Designing an antibody Fv against a Citricoccus glutaredoxin family protein

The target, a glutaredoxin family protein from Citricoccus: MSDSSPDIMLLTRPECHLCAAARTTVARVCAEHGVAWREVSTTEEPALGERHSEEIPVLFIDGVQRDFWSIDADRLARLITAARTARQDPTP

The starting Fv, numbered sequentially along its heavy (H:) and light (L:) chains: VH: EVQLVESGGGLVQPGGSLRLSCAASGLDDQNIFGRWVRQAPGKGLEWVSLISGSGTTYYADSVKGRFIISRHNSKNILYLQMNSLRAEDTAVYFCARFDHRYGKFVWGQGTAVTVSA VL: DIQLTQSPSFLSASVGDRVTITCRASQGIYNKLAWYQQKPGRAPKLLIYAVSILVSGVPSRFSGSGSGTVFTLTISSLQPEDFATYYCQQYYDHPYTFGQGTKLEIK

Structure prediction before any mutation:
């Protein structure tokens, strides 16, 4: 019932040297925080891929680009916490 | 692998214009993306401009309003139109872009621009 | 614009020496810091990205560390081919600025 989970999405592409490490970081941090995440390929979202052409893989949280290439685990953790707080109390 | 070759540099007077080209090969993208970086003689590297695959452009404040980055997707060429040139624009100009398959930035050899009376 | 200041600007060292180059950012940039090597008349070569991740093929004597606003590049045992100019670059926010460079010369 509570809509407290952020939408965490990693944009990837085929033949992507940096994507495996990015997946590993996102999966680990999301598991530690009990949140779901999803991977979207540029083959599924070509317009989004073109907008972020030099930045893949790209991390989005609630539709906003927050990180790219190497995902900073500590930053992701703080962003997940902030996004949950914003959903529960958007005007602290 | 992506390979990049710049051309179009030369000697030009202040206030003049010049168009640089960056020919790319080994691409697996439909829309060209990339950036320009310059280096004045004896000085460090300066980021100049970037164009994304969607065509969104970004410029350093030092060139905004004078330089225009563009591309020709079917020819695999990235351009830098330089207008109202100043002595401080004298530099070697490099094009560069990320190669996702190998996780590295690829650079061209550079093309020299000299702005002098 | 995010300013990067490298120290020292010039460094003279001998083969076999351990050298450290520091890059200070004018604001926090998380892990969005890269190091480049450039030899005279050549294009820059990316050595390290995300502060500490070596590009494939870069010798293990190169290492990077740091966080927030202060970052270091270390060469643990200097080799003849390491004499070059080194640049840090931030890629946190446009424009993706470079440090002013550190020229490493043979003593």
């Amino acid at each position: 019932m509570s809509d407290s989970s952020p939408d965490i999405m990693l944009l990837t592409r085929p033949e992507c040297h940096l994507c495996a490490a990015a997946r590993t970081t996102v999966a680990r941090v999301c598991a530690e925080h009990g949140v779901a995440w999803r991977e979207v390929s540029t083959t599924e979202e070509p317009a989004l891929g073109e907008r972020h052409s030099e930045e893949i893989p790209v991390l989005f949280i609630d539709g906003v680009q927050r990180d790219f290439w190497s995902i900073d685990a500590d930053r992701l953790a703080r962003l997940i916490t902030a996004a949950r707080t914003a959903r529960q109390d958007p005007t602290p | 692998e992506v390979q990049l070759v710049e051309s179009g540099g030369g000697l030009v007077q202040p206030g003049g214009s010049l168009r640089l080209s960056c020919a790319a090969s080994g691409l697996d993208d439909q829309n060209i993306f990339g950036r320009w970086v310059r280096q004045a003689p004896g000085k460090g590297l300066e980021w100049v401009s970037l164009i994304s695959g969607s065509g969104t452009t970004y410029y350093a404040d030092s060139v905004k309003g004078r330089f225009i980055i563009s591309r020709h997707n079917s020819k695999n060429i990235l351009y830098l139109q330089m207008n109202s040139l100043r002595a401080e624009d004298t530099a070697v100009y490099f094009c560069a872009r990320f190669d996702h398959r190998y996780g590295k930035f690829v650079w061209g050899q550079g093309t020299a621009v000299t702005v002098s009376a | 614009d995010i300013q990067l200041t490298q120290s020292p600007s010039f460094l003279s060292a001998s083969v076999g020496d351990r050298v450290t180059i520091t890059c200070r950012a004018s604001q926090g940039i998380y892990n969005k810091l890269a190091w480049y090597q450039q030899k005279p008349g050549r294009a820059p070569k990316l050595l390290i990205y995300a502060v500490s991740i070596l590009v494939s093929g870069v010798p293990s004597r190169f290492s990077g560390s740091g966080s927030g606003t202060v970052f270091t590049l270390t060469i643990s045992s200097l080799q003849p081919e390491d004499f070059a100019t080194y640049y840090c670059q931030q890629y946190y926010d446009h424009p993706y600025t470079f440090g002013q460079g550190t020229k490493l010369e043979i003593k």

Nothing here is measured: all structures and effects on binding are computed predictions.

Step 1. Alanine goes in place of L:Tyr91, which rests against the target's Phe68 and Trp69 (target residues carry no prefix). The variant scores below the starting design, which remains the reference. Alanine only grazes the two rings, and L:Asn31 loses touch with Asp72. A methyl group is probably too small to cover this aromatic patch.

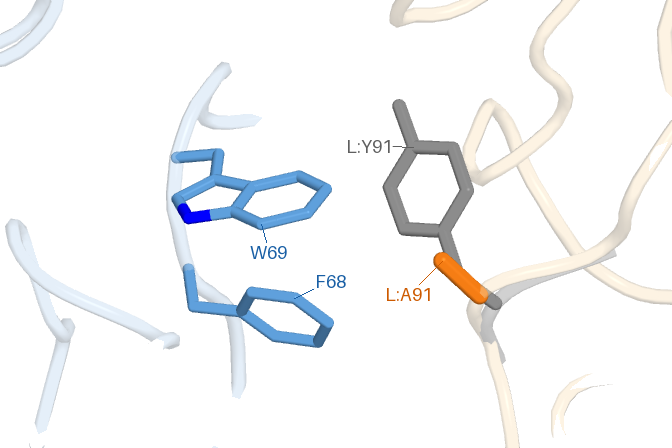
Alanine in place of L:Tyr91 beside Phe68 and Trp69, with the old side chain gray, the new one orange and target residues blue. In every panel, a dashed line is a polar contact in that particular model; some don't hold up in repeat predictions, and the text doesn't count them.

Step 2. Tyrosine goes in place of H:Phe33, which lies against Ser53 and Glu54, and aspartate in place of H:Gly53, whose backbone hydrogen-bonds to Glu50 and Ser53. The pair scores far below the reference and is dropped. No reliable pose emerges. Aspartate might crowd a close backbone approach and repel Glu50, but this step cannot separate the two swaps.

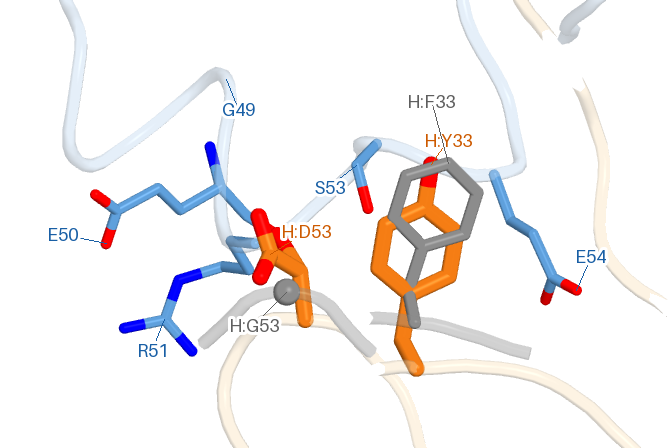
Aspartate in place of H:Gly53 and tyrosine in place of H:Phe33, near Glu50, Ser53 and Glu54.

Step 3. Methionine goes in place of H:Phe98 in CDR-H3, which contacts Leu18 and Trp69, and leucine in place of the framework residue L:Tyr49, which contacts Leu18. Scoring above the reference, this variant takes over. Methionine keeps Trp69, while leucine reaches both Leu18 and Trp69. H:His100 trades its hydrogen bond to Arg13 for one to the Ile56 backbone. Aliphatic chains may fit around Trp69 more easily than rigid rings, though the credit belongs to the pair.

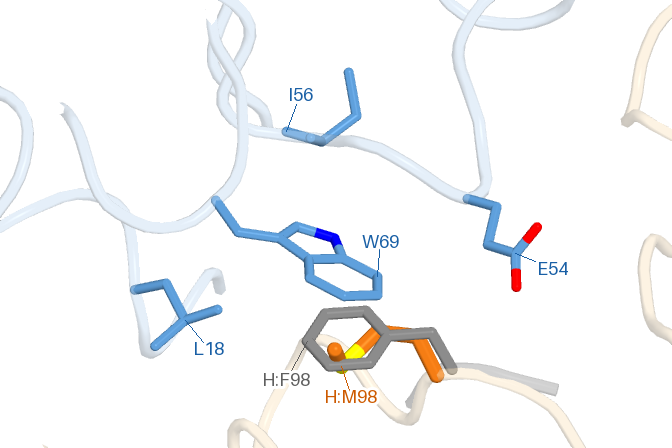
Methionine in place of H:Phe98, with Leu18, Glu54, Ile56 and Trp69.

Step 4. Asparagine goes in place of H:Phe33, the ring against Ser53 and Glu54, and threonine in place of L:Tyr91, the ring against Phe68 and Trp69. The result scores far below the reference, and neither swap is kept. The complex cannot be placed with confidence. Shrinking both rings to small polar groups plausibly removes too much buried surface.

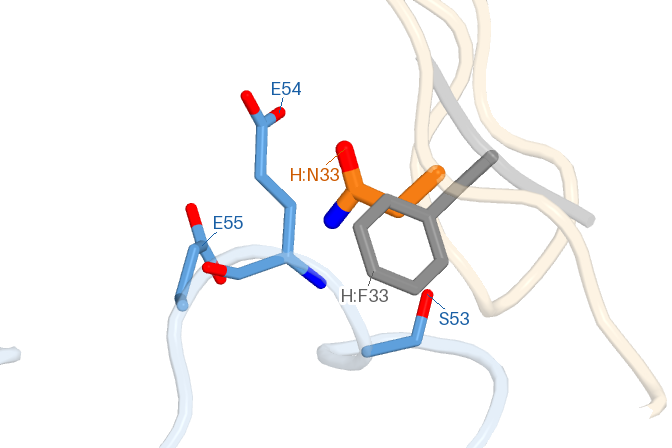
Asparagine in place of H:Phe33, laid onto the reference pose near Ser53, Glu54 and Glu55.

Step 5. Tyrosine goes in place of H:Leu50 in CDR-H2, which only brushes Glu54, and histidine in place of L:Tyr92, which only brushes Arg75. Together they score above the reference and are carried forward. The new tyrosine lies against Glu54 and hydrogen-bonds to it, while the histidine finds no lasting partner. H:Met98 also meets Glu54, although H:Gly53 loses its backbone bond to Glu50. Tyrosine's reach and hydroxyl offer the likelier explanation, but neither swap is tested alone.

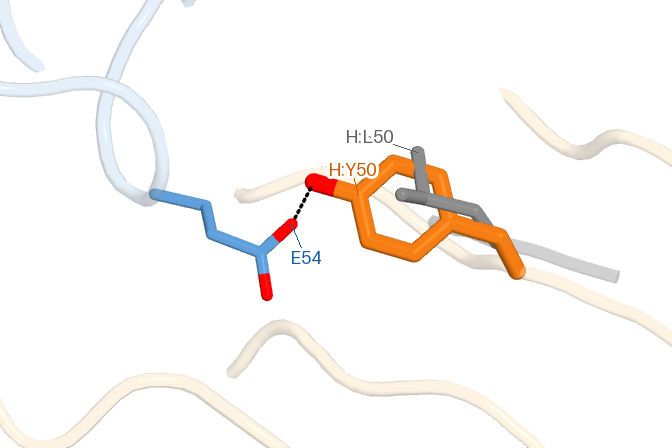
Tyrosine in place of H:Leu50, beside Glu54.

Step 6. Glutamate goes in place of H:His100, which nestles among Arg13, Glu54 and Ile56 and hydrogen-bonds to the backbones of His17, Ser53, Glu54 and Ile56. This single swap scores far below the reference and is discarded. Glutamate keeps most of these contacts and forms a salt bridge with Arg13, but the Ser53 bond gives way to one with Glu55, and H:Arg101 now sits close to the like charge of Arg13. Burying an acid near Glu54 and Glu55 probably costs more than the salt bridge returns.

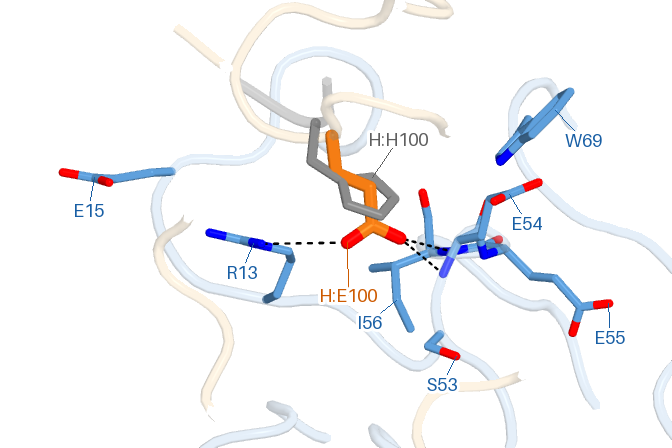
Glutamate in place of H:His100, among Arg13, Glu15, Ser53, Glu54, Glu55 and Ile56.

Step 7. Leucine goes in place of L:Tyr91, the CDR-L3 residue against Phe68 and Trp69. It scores above the reference and is adopted. Leucine contacts Trp69 alone. Elsewhere H:Tyr50 gains a hydrogen bond to Ser53 and H:Gly53 recovers its bond to Glu50, while H:Met98 and the H:His100 backbone interaction let go of Glu54. Taken with the alanine of step 1, this suggests that the position needs nonpolar bulk but not a ring.

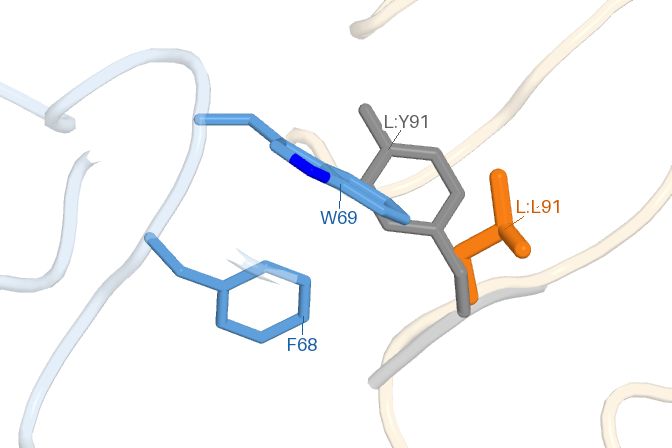
Leucine in place of L:Tyr91, beside Phe68 and Trp69.

Step 8. Glycine goes in place of H:Asn31, which leans on Glu50, and serine in place of H:Gly103, which skims His17 and Leu18. The variant scores below the reference, so both are set aside. Serine touches His17 and Leu18 and hydrogen-bonds to the former, but the new glycine has no stable contact. Losing the hold on Glu50 may outweigh the new bond, or serine may strain a loop suited to glycine.

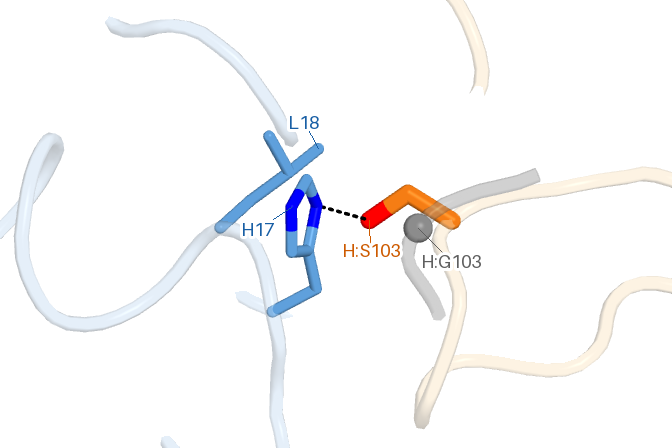
Serine in place of H:Gly103, beside His17 and Leu18.

Step 9. Proline goes in place of H:Arg101, which lies against Glu15, and asparagine in place of L:Tyr96, which grazes Glu54 and Glu55. This combination scores above the reference and replaces it. Proline keeps the Glu15 contact, and asparagine remains marginal beside Glu54. H:Met98 regains Glu54, while H:His100 loses its bond to Ile56. The contacts explain little; proline may stiffen CDR-H3 and remove a positive charge near Arg13, but its share is unknown.

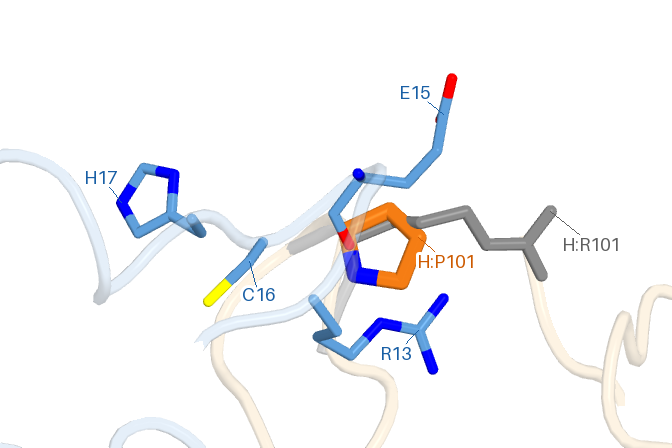
Proline in place of H:Arg101, with Arg13, Glu15, Cys16 and His17.

Step 10. Glutamine goes in place of H:Phe33, which covers Ser53 and Glu54, and lysine in place of H:Met98, which spans Glu54 and Trp69. The design scores far below the reference and is rejected. The pose shifts: glutamine merely brushes Arg51, lysine keeps Glu54 but leaves Trp69, and H:Asp28 and H:Asp29 lose their salt bridges to Arg13. Both positions seem to value nonpolar surface, even beside an acid, though either swap could be responsible.

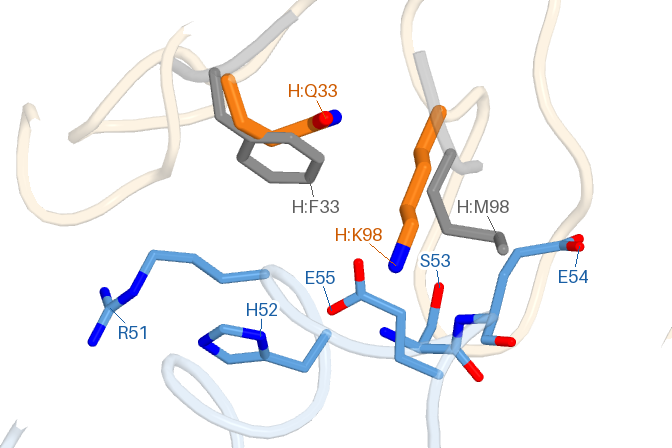
Lysine in place of H:Met98 and glutamine in place of H:Phe33, near Arg51, Ser53 and Glu54, with the old binder laid onto the new pose.

Step 11. Glutamine goes in place of H:Tyr102, which has only a glancing contact with His17. The swap scores far below the reference, which stands. Glutamine meets Arg13 and makes a backbone hydrogen bond with His17, but the pose moves and the aspartate salt bridges to Arg13 break. The tyrosine may support the shape of CDR-H3, a role its sparse target contacts would not reveal.

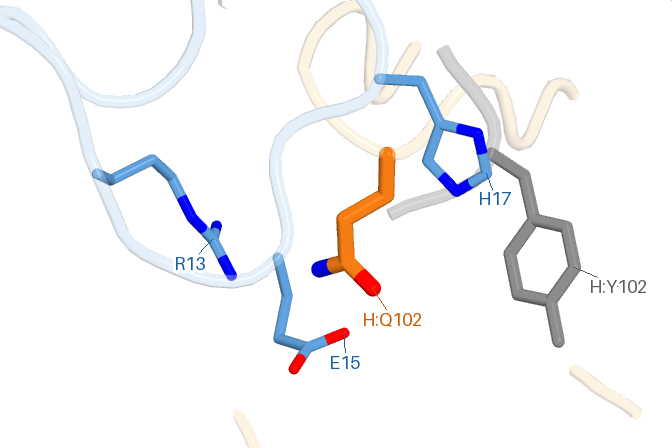
Glutamine in place of H:Tyr102, near Arg13, Glu15 and His17.

Step 12. Leucine goes in place of H:Arg35, the salt-bridge partner of Glu54, and aspartate in place of H:Gly53, whose backbone bonds to Glu50 and Ser53. The pair scores far below the reference and goes no further. The model finds no dependable arrangement. Removing a positive charge and adding a negative one both seem ill suited to this acidic stretch.

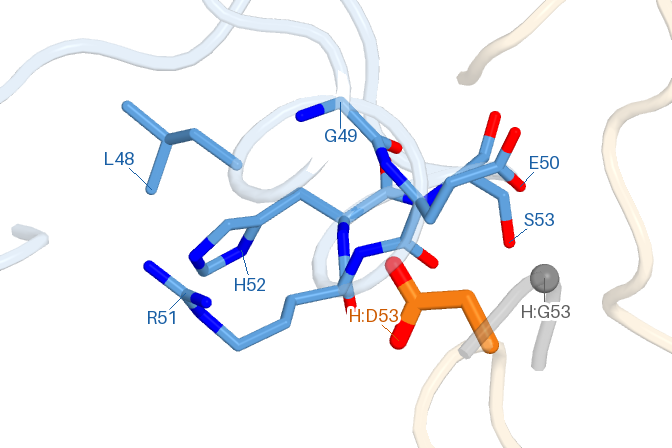
Aspartate in place of H:Gly53, laid onto the reference pose near Glu50, Arg51 and Ser53.

Step 13. Phenylalanine goes in place of L:Leu49, which by now contacts only Trp69. It scores below the reference, and leucine stays. The ring reaches Leu18 as well as Trp69, but H:Tyr50 loses its bond to Ser53 and H:Met98 its contact with Glu54. Extra bulk here may unsettle the heavy chain's fit, consistent with the departure of tyrosine in step 3.

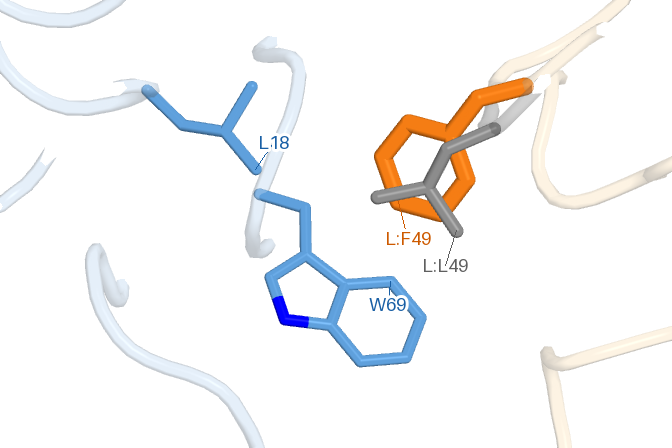
Phenylalanine in place of L:Leu49, beside Leu18 and Trp69.

Step 14. Asparagine goes in place of H:Phe33, which sits on Ser53 and Glu54, and tryptophan in place of H:Arg35, which pairs with Glu54. This variant scores far below the reference and is left behind. Its pose is too uncertain to read. Glu54 presumably loses both its aromatic cover and its countercharge.

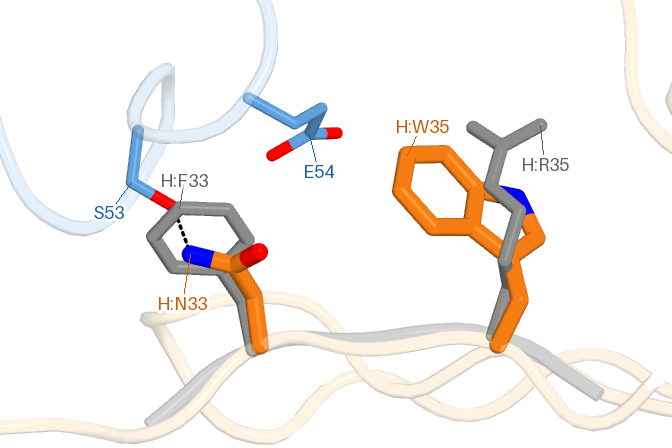
Asparagine in place of H:Phe33 and tryptophan in place of H:Arg35, near Ser53 and Glu54.

Step 15. Tyrosine goes in place of H:Phe33, against Ser53 and Glu54, and threonine in place of H:Ser52, which lightly touches Glu50, Arg51 and Ser53. The variant scores about level with the reference, which is retained. Both residues reproduce the old contacts. Either ring apparently serves at H:33, which points to aspartate as the likelier problem in step 2, although the background differs.

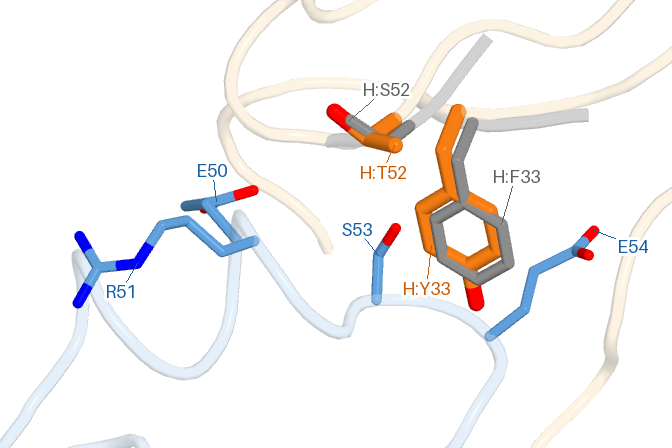
Tyrosine in place of H:Phe33 and threonine in place of H:Ser52, with Glu50, Arg51, Ser53 and Glu54.

The best design is that of step 9, which scores far above the start and has a confidently predicted interface. It carries H:Tyr50, H:Met98, H:Pro101, L:Leu49, L:Leu91, L:His92 and L:Asn96.

Its sequence: VH: EVQLVESGGGLVQPGGSLRLSCAASGLDDQNIFGRWVRQAPGKGLEWVSYISGSGTTYYADSVKGRFIISRHNSKNILYLQMNSLRAEDTAVYFCARMDHPYGKFVWGQGTAVTVSA VL: DIQLTQSPSFLSASVGDRVTITCRASQGIYNKLAWYQQKPGRAPKLLILAVSILVSGVPSRFSGSGSGTVFTLTISSLQPEDFATYYCQQLHDHPNTFGQGTKLEIK

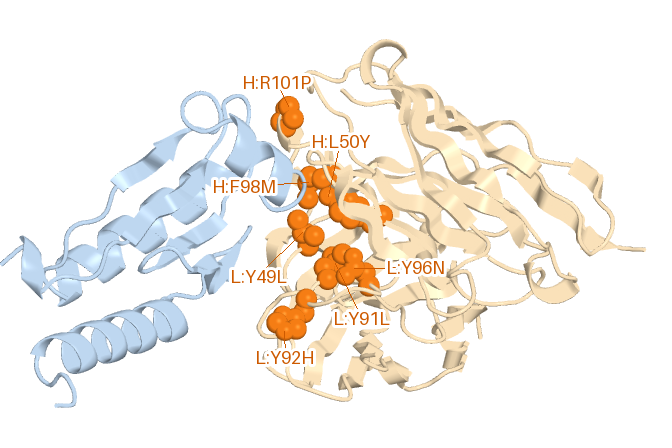
The final complex, with the target pale blue, the binder pale orange and the side chains that differ from the start as orange spheres.

Around Trp69, the predictions favor medium-sized nonpolar side chains: leucine at L:49 and L:91 and methionine at H:98, alongside H:Phe105. Along the stretch from Glu50 to Glu54, they favor an aromatic ring at H:33, arginine at H:35, tyrosine at H:50 and glycine at H:53, though these preferences rest on paired swaps. In CDR-H3 they favor histidine at H:100 and tyrosine at H:102, with proline well accommodated at H:101. The salt bridges from H:Asp28 and H:Asp29 to Arg13, and from L:Lys32 to Asp67, persist in the best design but are never tested directly.

The predictions disfavor an acid at H:100 and probably at H:53, polar replacements for the ring at H:33, alanine at L:91 and phenylalanine at L:49. On this target, a new contact appears worthwhile only if the surrounding fit survives it.